Tuning a helical minibinder against a SWIM-type domain protein

The target, a SWIM-type domain-containing protein from Natrialbaceae: MAAAESAHDPTAGIDEATLTRDRRGAEQPMGIWRIAERLWGVGSGSGSEYSEYVVDLRAGRCTCDDWMHRGKPGSGQIARCKHSARVLMALGRIRPPADADVDRALEAQRTRWSQ

The starting minibinder, 92 residues long: MREELEKALKVVEEAMEMVKKNPGASPELKEHIRLLRKYGVRMVKDPKAGEERAERYAEAVFKLGEAFGEKNFEVLYEILEDFRSLVKEALR

Computed backbone of the complex, before any changes:
């Protein structure tokens, strides 16, 4: 068994970049609402910075620029954006990172929609 | 919502003219695409649309971003035409 295998794994940055999005999805204030079983709305930001996005759970995509530039097939830098991560956490499909300072609204969202 | 749909109709028709006359990722076209994606998300959110229409609106928003990002202006024009049709349908 080779000891101390290096961090040359070409996917290591993808895992860390996705974990960063999961952390942001857990920590940043976001509202979510169900549009259809597979389509969820996400609102994030405040005041003039407020924006709304659509998460498509079947196709694994979001209307946000982070997904378009870094997640879509062919880019592959992240497996999901923070908006998709928030919806997945609210539905109980993934857990927030253990060290995340979980947004209070996510706790309510998980109570309402997980299971 | 009618007022926003009327604005979306104007923006999509302007974007179609830009692409037809001058295919290219100008700052002005980029801003029009941003606005259309914003209006499209609002169309998806409208509970009066229902799930079937919301899925069609969402697909249009996704295609718009992809075609513009790939600088495929022939495909972008077709997607803009489809978007205009969806806006007109929502206005009825």
């Amino acid at each position: 068994m080779a000891a101390a295998e290096s961090a040359h794994d070409p996917t290591a940055g993808i895992d860390e970049a996705t974990l960063t999005r999961d952390r942001r999805g857990a920590e940043q204030p976001m509202g979510i609402w169900r549009i259809a079983e597979r389509l969820w709305g996400v609102g994030s930001g405040s005041g003039s910075e407020y924006s709304e996005y659509v998460v498509d759970l079947r196709a694994g995509r979001c209307t946000c620029d982070d997904w378009m530039h870094r997640g879509k097939p062919g880019s592959g830098q992240i497996a999901r954006c923070k908006h998709s991560a928030r919806v997945l956490m609210a539905l109980g499909r993934i857990r927030p990172p253990a060290d995340a300072d979980v947004d209070r609204a996510l706790e309510a969202q998980r109570t309402r929609w997980s299971q | 919502m009618r007022e926003e749909l009327e604005k979306a109709l104007k923006v999509v028709e302007e974007a179609m003219e830009m692409v037809k006359k001058n295919p290219g990722a100008s700052p002005e076209l980029k801003e029009h695409i941003r606005l259309l994606r914003k209006y499209g998300v609002r169309m998806v959110k409208d509970p009066k649309a229902g799930e079937e229409r919301a899925e069609r609106y969402a697909e249009a928003v996704f295609k718009l971003g992809e075609a513009f990002g790939e600088k495929n202006f022939e495909v972008l024009y077709e997607i803009l035409e489809d978007f205009r049709s969806l806006v007109k349908e929502a206005l009825r």

The binder laid helices 2 and 3 across the target's strands and a neighbouring loop. There the target offered hydrophobic side chains, including Trp33, Ile35, Leu39 and Val54, among charged ones such as Arg38, Glu52, Asp56, Arg61 and Asp65.

All structures and effects described here came from computational prediction, and none was measured. Each design was made from the template, meaning the best design up to that point.

1. Swapping in R53K was predicted to leave binding about as strong as before. Neither arginine nor lysine at this helix 3 position made steady contact with the target, and the charge was conserved. The starting design remained the template.

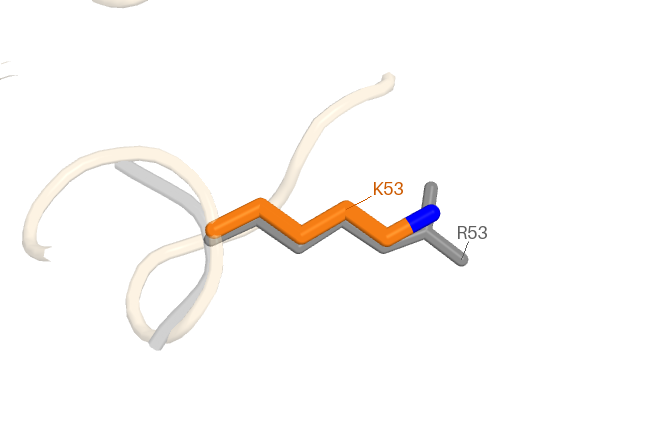
R53K, with the old side chain gray and the new one orange; target residues, blue in close-ups, are too distant to appear here. These views use one predicted model apiece and draw its polar contacts as dashes; a bond that most other predictions lack is treated as absent in the text.

2. With E51Q+E55D+E59S, predicted binding went down sharply. The three helix 3 glutamates had formed salt bridges with target Arg34, Arg38 and Arg61, respectively, and all three bridges disappeared. Even binder Asp55, still acidic but shorter, only grazed target Leu39. Charge and reach both seemed to matter along this basic edge, and the mutations were dropped.

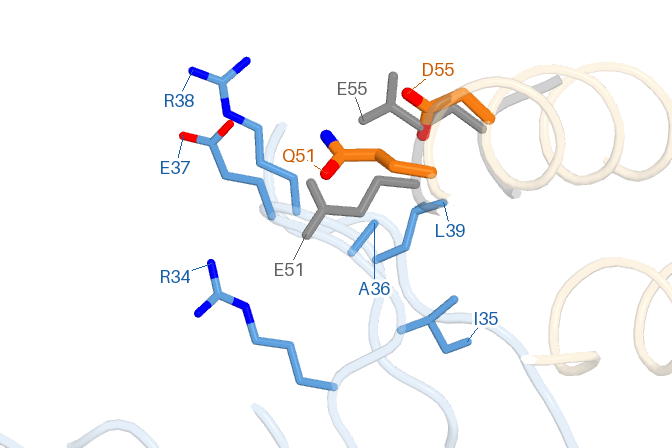
E51Q and E55D beside target Arg34, Ala36, Arg38 and Leu39.

3. The A58Y variant's modelled affinity was higher than the template's. Alanine had touched only target Leu39, whereas tyrosine also reached Val54, Asp56 and Thr63 and hydrogen-bonded to Asp56 and Arg61. A ring tipped with a hydroxyl plausibly suited this boundary between greasy and charged surface. This became the template.

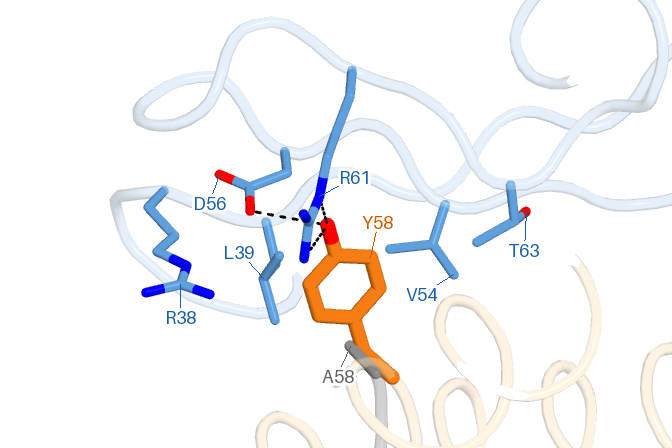
A58Y among target Leu39, Val54, Asp56, Arg61 and Thr63.

4. The E59K+F62S+R92Q variant bound far worse in the prediction, and it could not be placed reliably on the target. In the template, binder Glu59 had paired with target Arg38 and Arg61, and binder Phe62 had rested against target Arg61, Cys62, Trp67 and Met68. Binder Arg92 had no lasting partner, so the reversed charge and missing ring were the likelier causes. The template stayed.

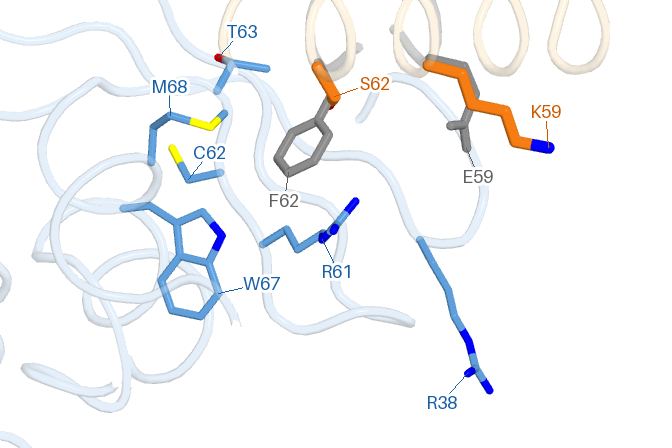
F62S and E59K near target Arg38, Arg61, Cys62, Trp67 and Met68.

5. Introducing R37M+E59F+F62M made for a much weaker predicted binder. Binder Arg37 had held the target's Thr63 backbone and Asp65 side chain through polar bonds, while methionine merely brushed Thr63 and Met68. Binder Phe59 lost both salt bridges, although Met62 still lay against the target. The damage could not be assigned to one mutation, and none was kept.

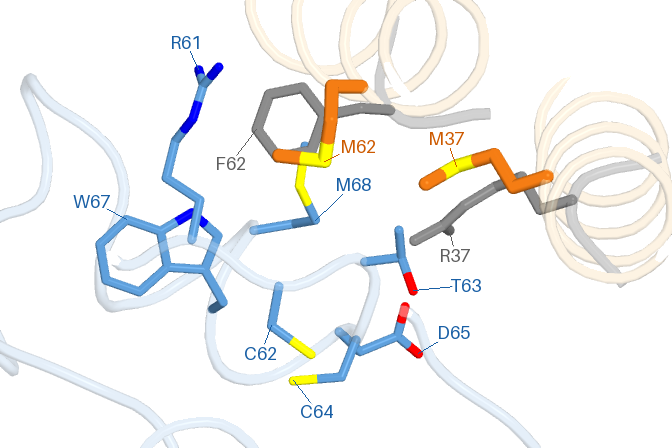
F62M and R37M with target Arg61, Cys62, Thr63, Asp65 and Met68.

6. With K45I+Y58A+R92Q, computed binding went up. Binder Ile45 gave up lysine's salt bridge to target Glu52 but stayed against Trp33 and Glu52, perhaps making a better hydrophobic neighbour for the tryptophan. Restoring binder Ala58 removed the tyrosine's hydrogen bonds, while Phe62 shifted from target Trp67 and Met68 back to Asp56 and Thr63, suggesting that the two rings had competed for space. Binder Gln92 made no steady contact. All three mutations entered the template, with their separate contributions unresolved.

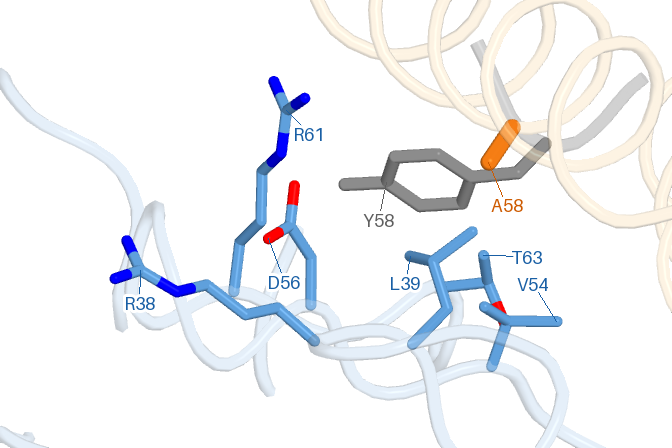
Y58A facing target Leu39, Val54, Asp56, Arg61 and Thr63.

7. The expected affinity of K30E+R53K+F68Y was higher than the template's. Two previously idle binder positions found partners on a target helix: Glu30 hydrogen-bonded to His69, and Tyr68 leaned on Met68. Binder Phe62 also picked up target Leu39 and Val54. Since R53K had been neutral alone and still had no partner, the wider footprint was the likelier explanation. All three were carried forward.

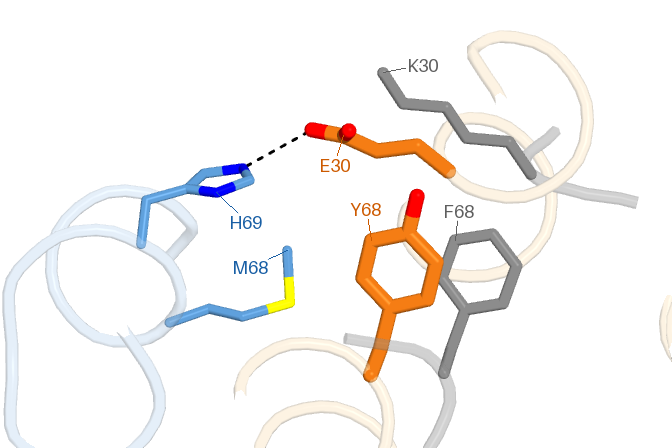
K30E and F68Y alongside target Met68 and His69.

8. The E51M+G65V+E70I variant was predicted to bind far worse, and no dependable arrangement of the complex emerged to show why. Previously, binder Glu51 had touched target Ala36, binder Gly65 had skimmed target Met68 and Pro73, and binder Glu70 had shared a backbone hydrogen bond with that proline. Branched side chains might have disturbed this close approach. The template was unchanged.

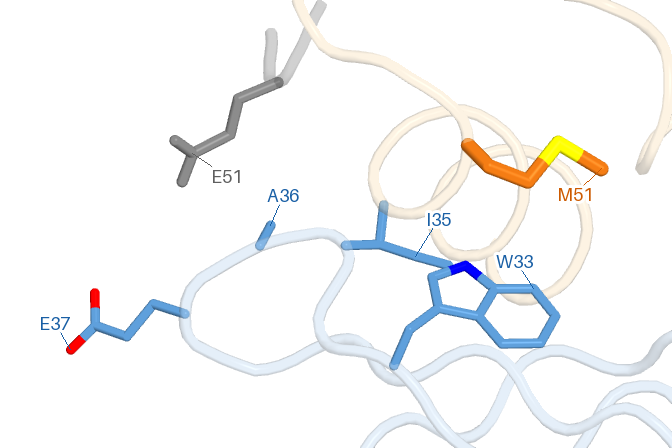
E51M, with the variant laid onto the earlier design's pose, near target Trp33, Ile35, Ala36 and Glu37.

9. Swapping in I45F+E59Q+G69L gave a weaker binder in the model. Binder Phe45 spread across more of the target's strands, and Leu69 met target Met68, His69 and Lys72. However, binder Gln59 traded its salt bridges for a hydrogen bond to target Arg61, and binder Glu30 and Val41 lost contacts. The added bulk apparently did not repay those losses, and the design was set aside.

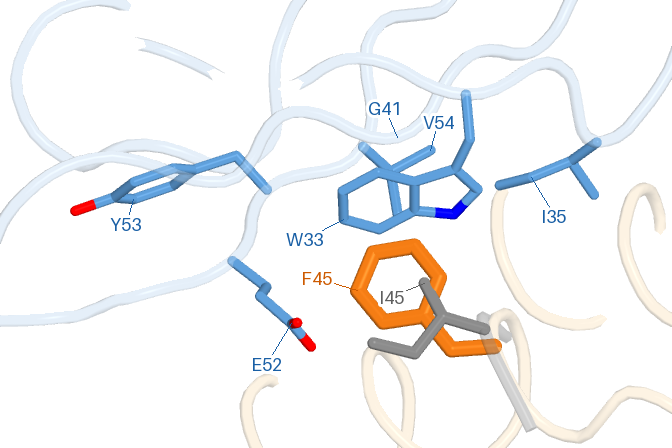
I45F against target Trp33, Ile35, Gly41, Glu52, Tyr53 and Val54.

10. With F62W alone, predicted binding went down. Tryptophan kept all of phenylalanine's partners and added a hydrogen bond to the target's Cys62 backbone. Yet binder Glu30, Arg37 and Val41 lost their respective contacts with target His69, Met68 and Val54. The larger ring may have nudged helix 2 out of place, and the template kept Phe62.

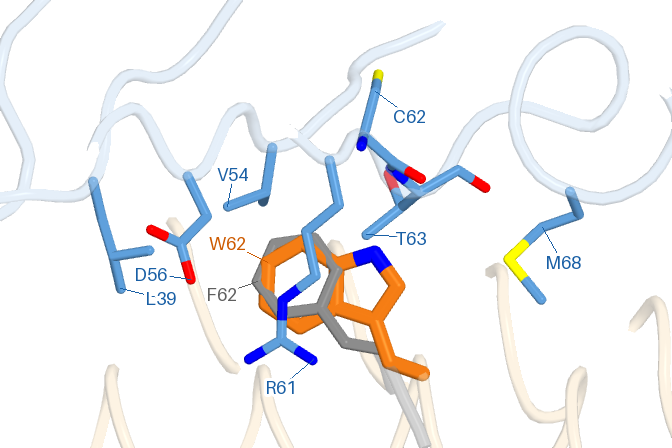
F62W amid target Leu39, Val54, Asp56, Arg61, Cys62 and Thr63.

11. The F62Y variant's computed affinity was lower than the template's. Tyrosine hydrogen-bonded to the backbone of target Val54 and Asp56, but no longer packed against Leu39 and Val54. Accommodating the hydroxyl seemingly cost more hydrophobic contact than the new bonds were worth. The mutation was not kept.

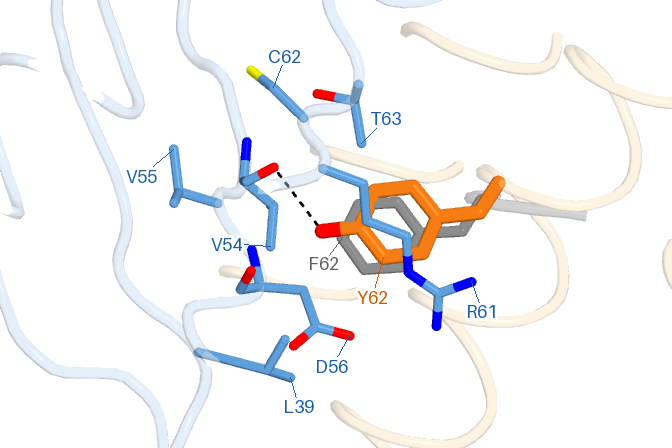
F62Y with target Leu39, Val54, Asp56, Arg61 and Thr63.

12. The E30K+A58T+F62K variant bound far worse, according to the prediction. Binder Lys62 formed a salt bridge with target Asp56 but surrendered the ring's broad packing, probably a poor exchange. Binder Lys30 also lost the bond to target His69, while binder Thr58 still touched target Leu39. The template stood.

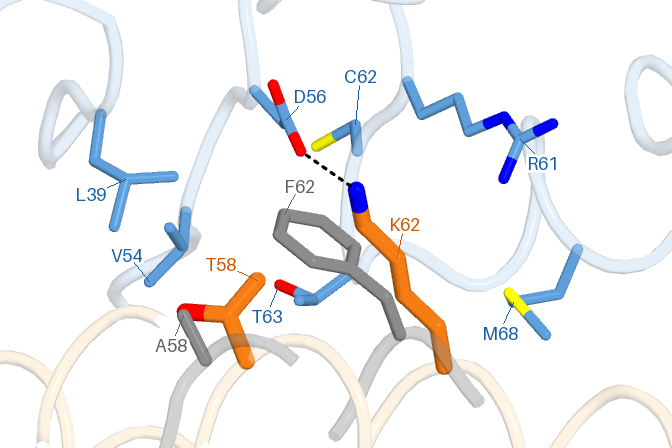
F62K and A58T near target Leu39, Val54, Asp56 and Arg61.

13. Putting in E59W+F62V+E66D left a much weaker predicted binder. All three new side chains met target Arg61: Trp59 grazed it, Val62 packed against it alone, and Asp66 preserved a salt bridge to it. Losing the binder's Glu59 charge pairs together with most of the Phe62 packing was a plausible cause. None was retained.

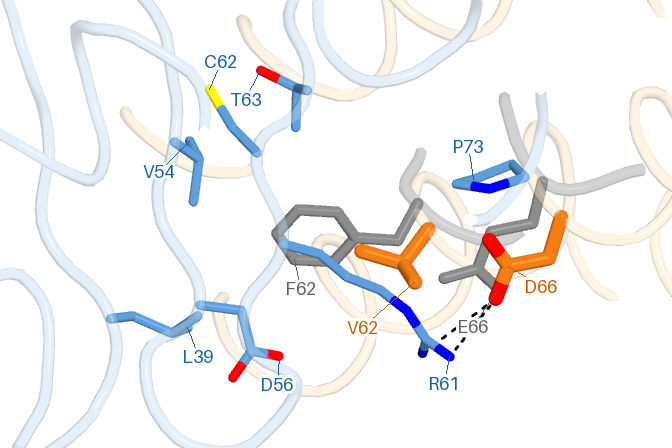
F62V and E66D with target Leu39, Val54, Arg61, Thr63 and Pro73.

14. With F62D, modelled binding fell steeply. Aspartate removed the ring's packing and put a negative charge beside target Asp56, and binder Glu59 lost its bridge to target Arg61. This position alone was thus enough for a large loss, likely through both repulsion and uncovered hydrophobic surface. The template did not change.

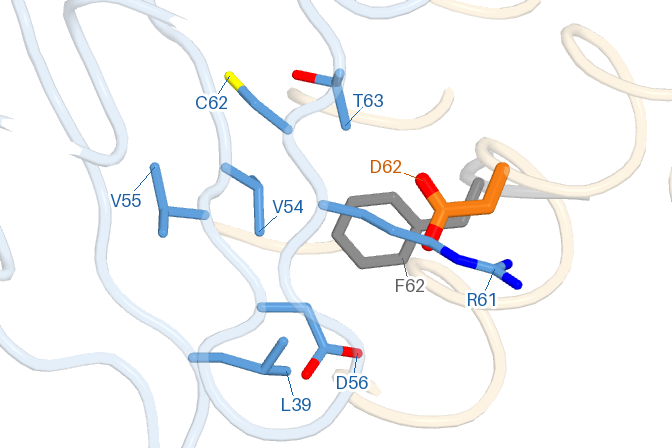
F62D facing target Leu39, Val54, Asp56, Arg61 and Thr63.

15. The predicted affinity of F62V+E66K+G69S was far below the template's. Binder Lys66 exchanged a salt bridge with target Arg61 for hydrogen bonds to the backbone of target Met68, Gly71 and Lys72, while binder Ser69 hardly made contact. Binder Val62 reached only target Arg61 and Thr63, apparently too short to span the patch. The design was discarded.

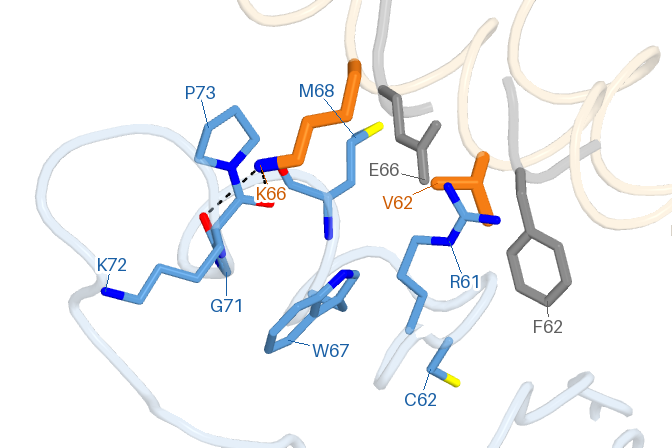
F62V and E66K beside target Arg61, Met68, Gly71, Lys72 and Pro73.

16. The V44I+E59R+G65Y variant was expected to bind worse. Binder Ile44 kept target Val54 but lost Ile35, and binder Tyr65 settled on target Met68. Binder Arg59 found no steady partner, as might be expected of a positive charge facing target Arg38 and Arg61. These mutations were also left out.

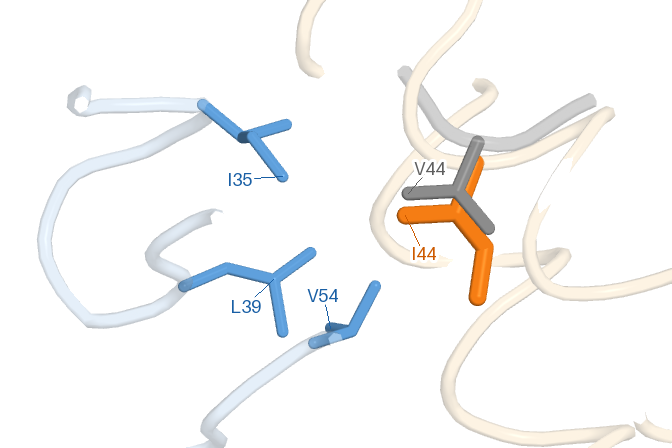
V44I next to target Ile35, Leu39 and Val54.

The best overall was design 7, which carried K30E+K45I+R53K+F68Y+R92Q relative to the start. It was predicted to bind far better than the starting design, with a confidently modelled interface.

Its sequence: MREELEKALKVVEEAMEMVKKNPGASPELEEHIRLLRKYGVRMVIDPKAGEEKAERYAEAVFKLGEAYGEKNFEVLYEILEDFRSLVKEALQ

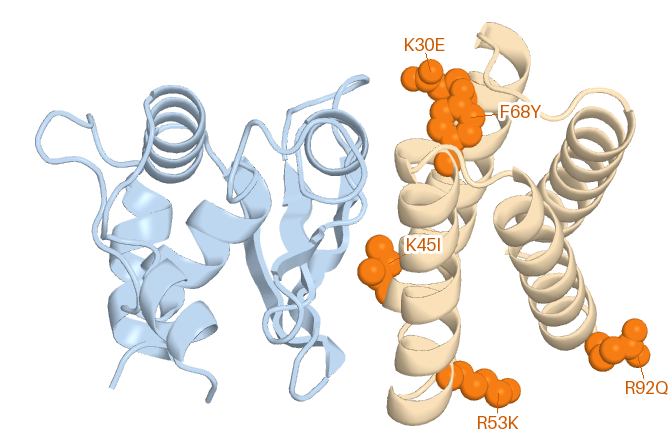
The whole final complex, with the target pale blue, the binder pale orange and side chains that differ from the start as orange spheres.

The predictions most clearly favored phenylalanine at binder position 62, covering the target from Leu39 and Val54 to Arg61 and Thr63. Around it, they favored modest hydrophobic side chains on the target's strands and adjoining loop: binder Val41, Val44, Ile45, Ala58 and Val61. Tyrosine at 58 also helped in the starting design, although the best design did without it.

At the rim, the favored design paired binder Glu59 with target Arg38 and Arg61, binder Glu66 with target Arg61, and binder Arg37 with target Asp65. Binder Glu30 and Tyr68 extended the interface to target His69 and Met68, and binder Glu70 met target Pro73. These positions were only changed in groups, so their individual worth was less certain.

The predictions argued against anything else tried at binder position 62, especially non-aromatic residues. More tentatively, they disfavored removing the acid at 59 or putting bulk in place of binder Gly65 and Gly69. Extra hydrogen bonds near position 62 did not rescue designs that loosened the surrounding packing.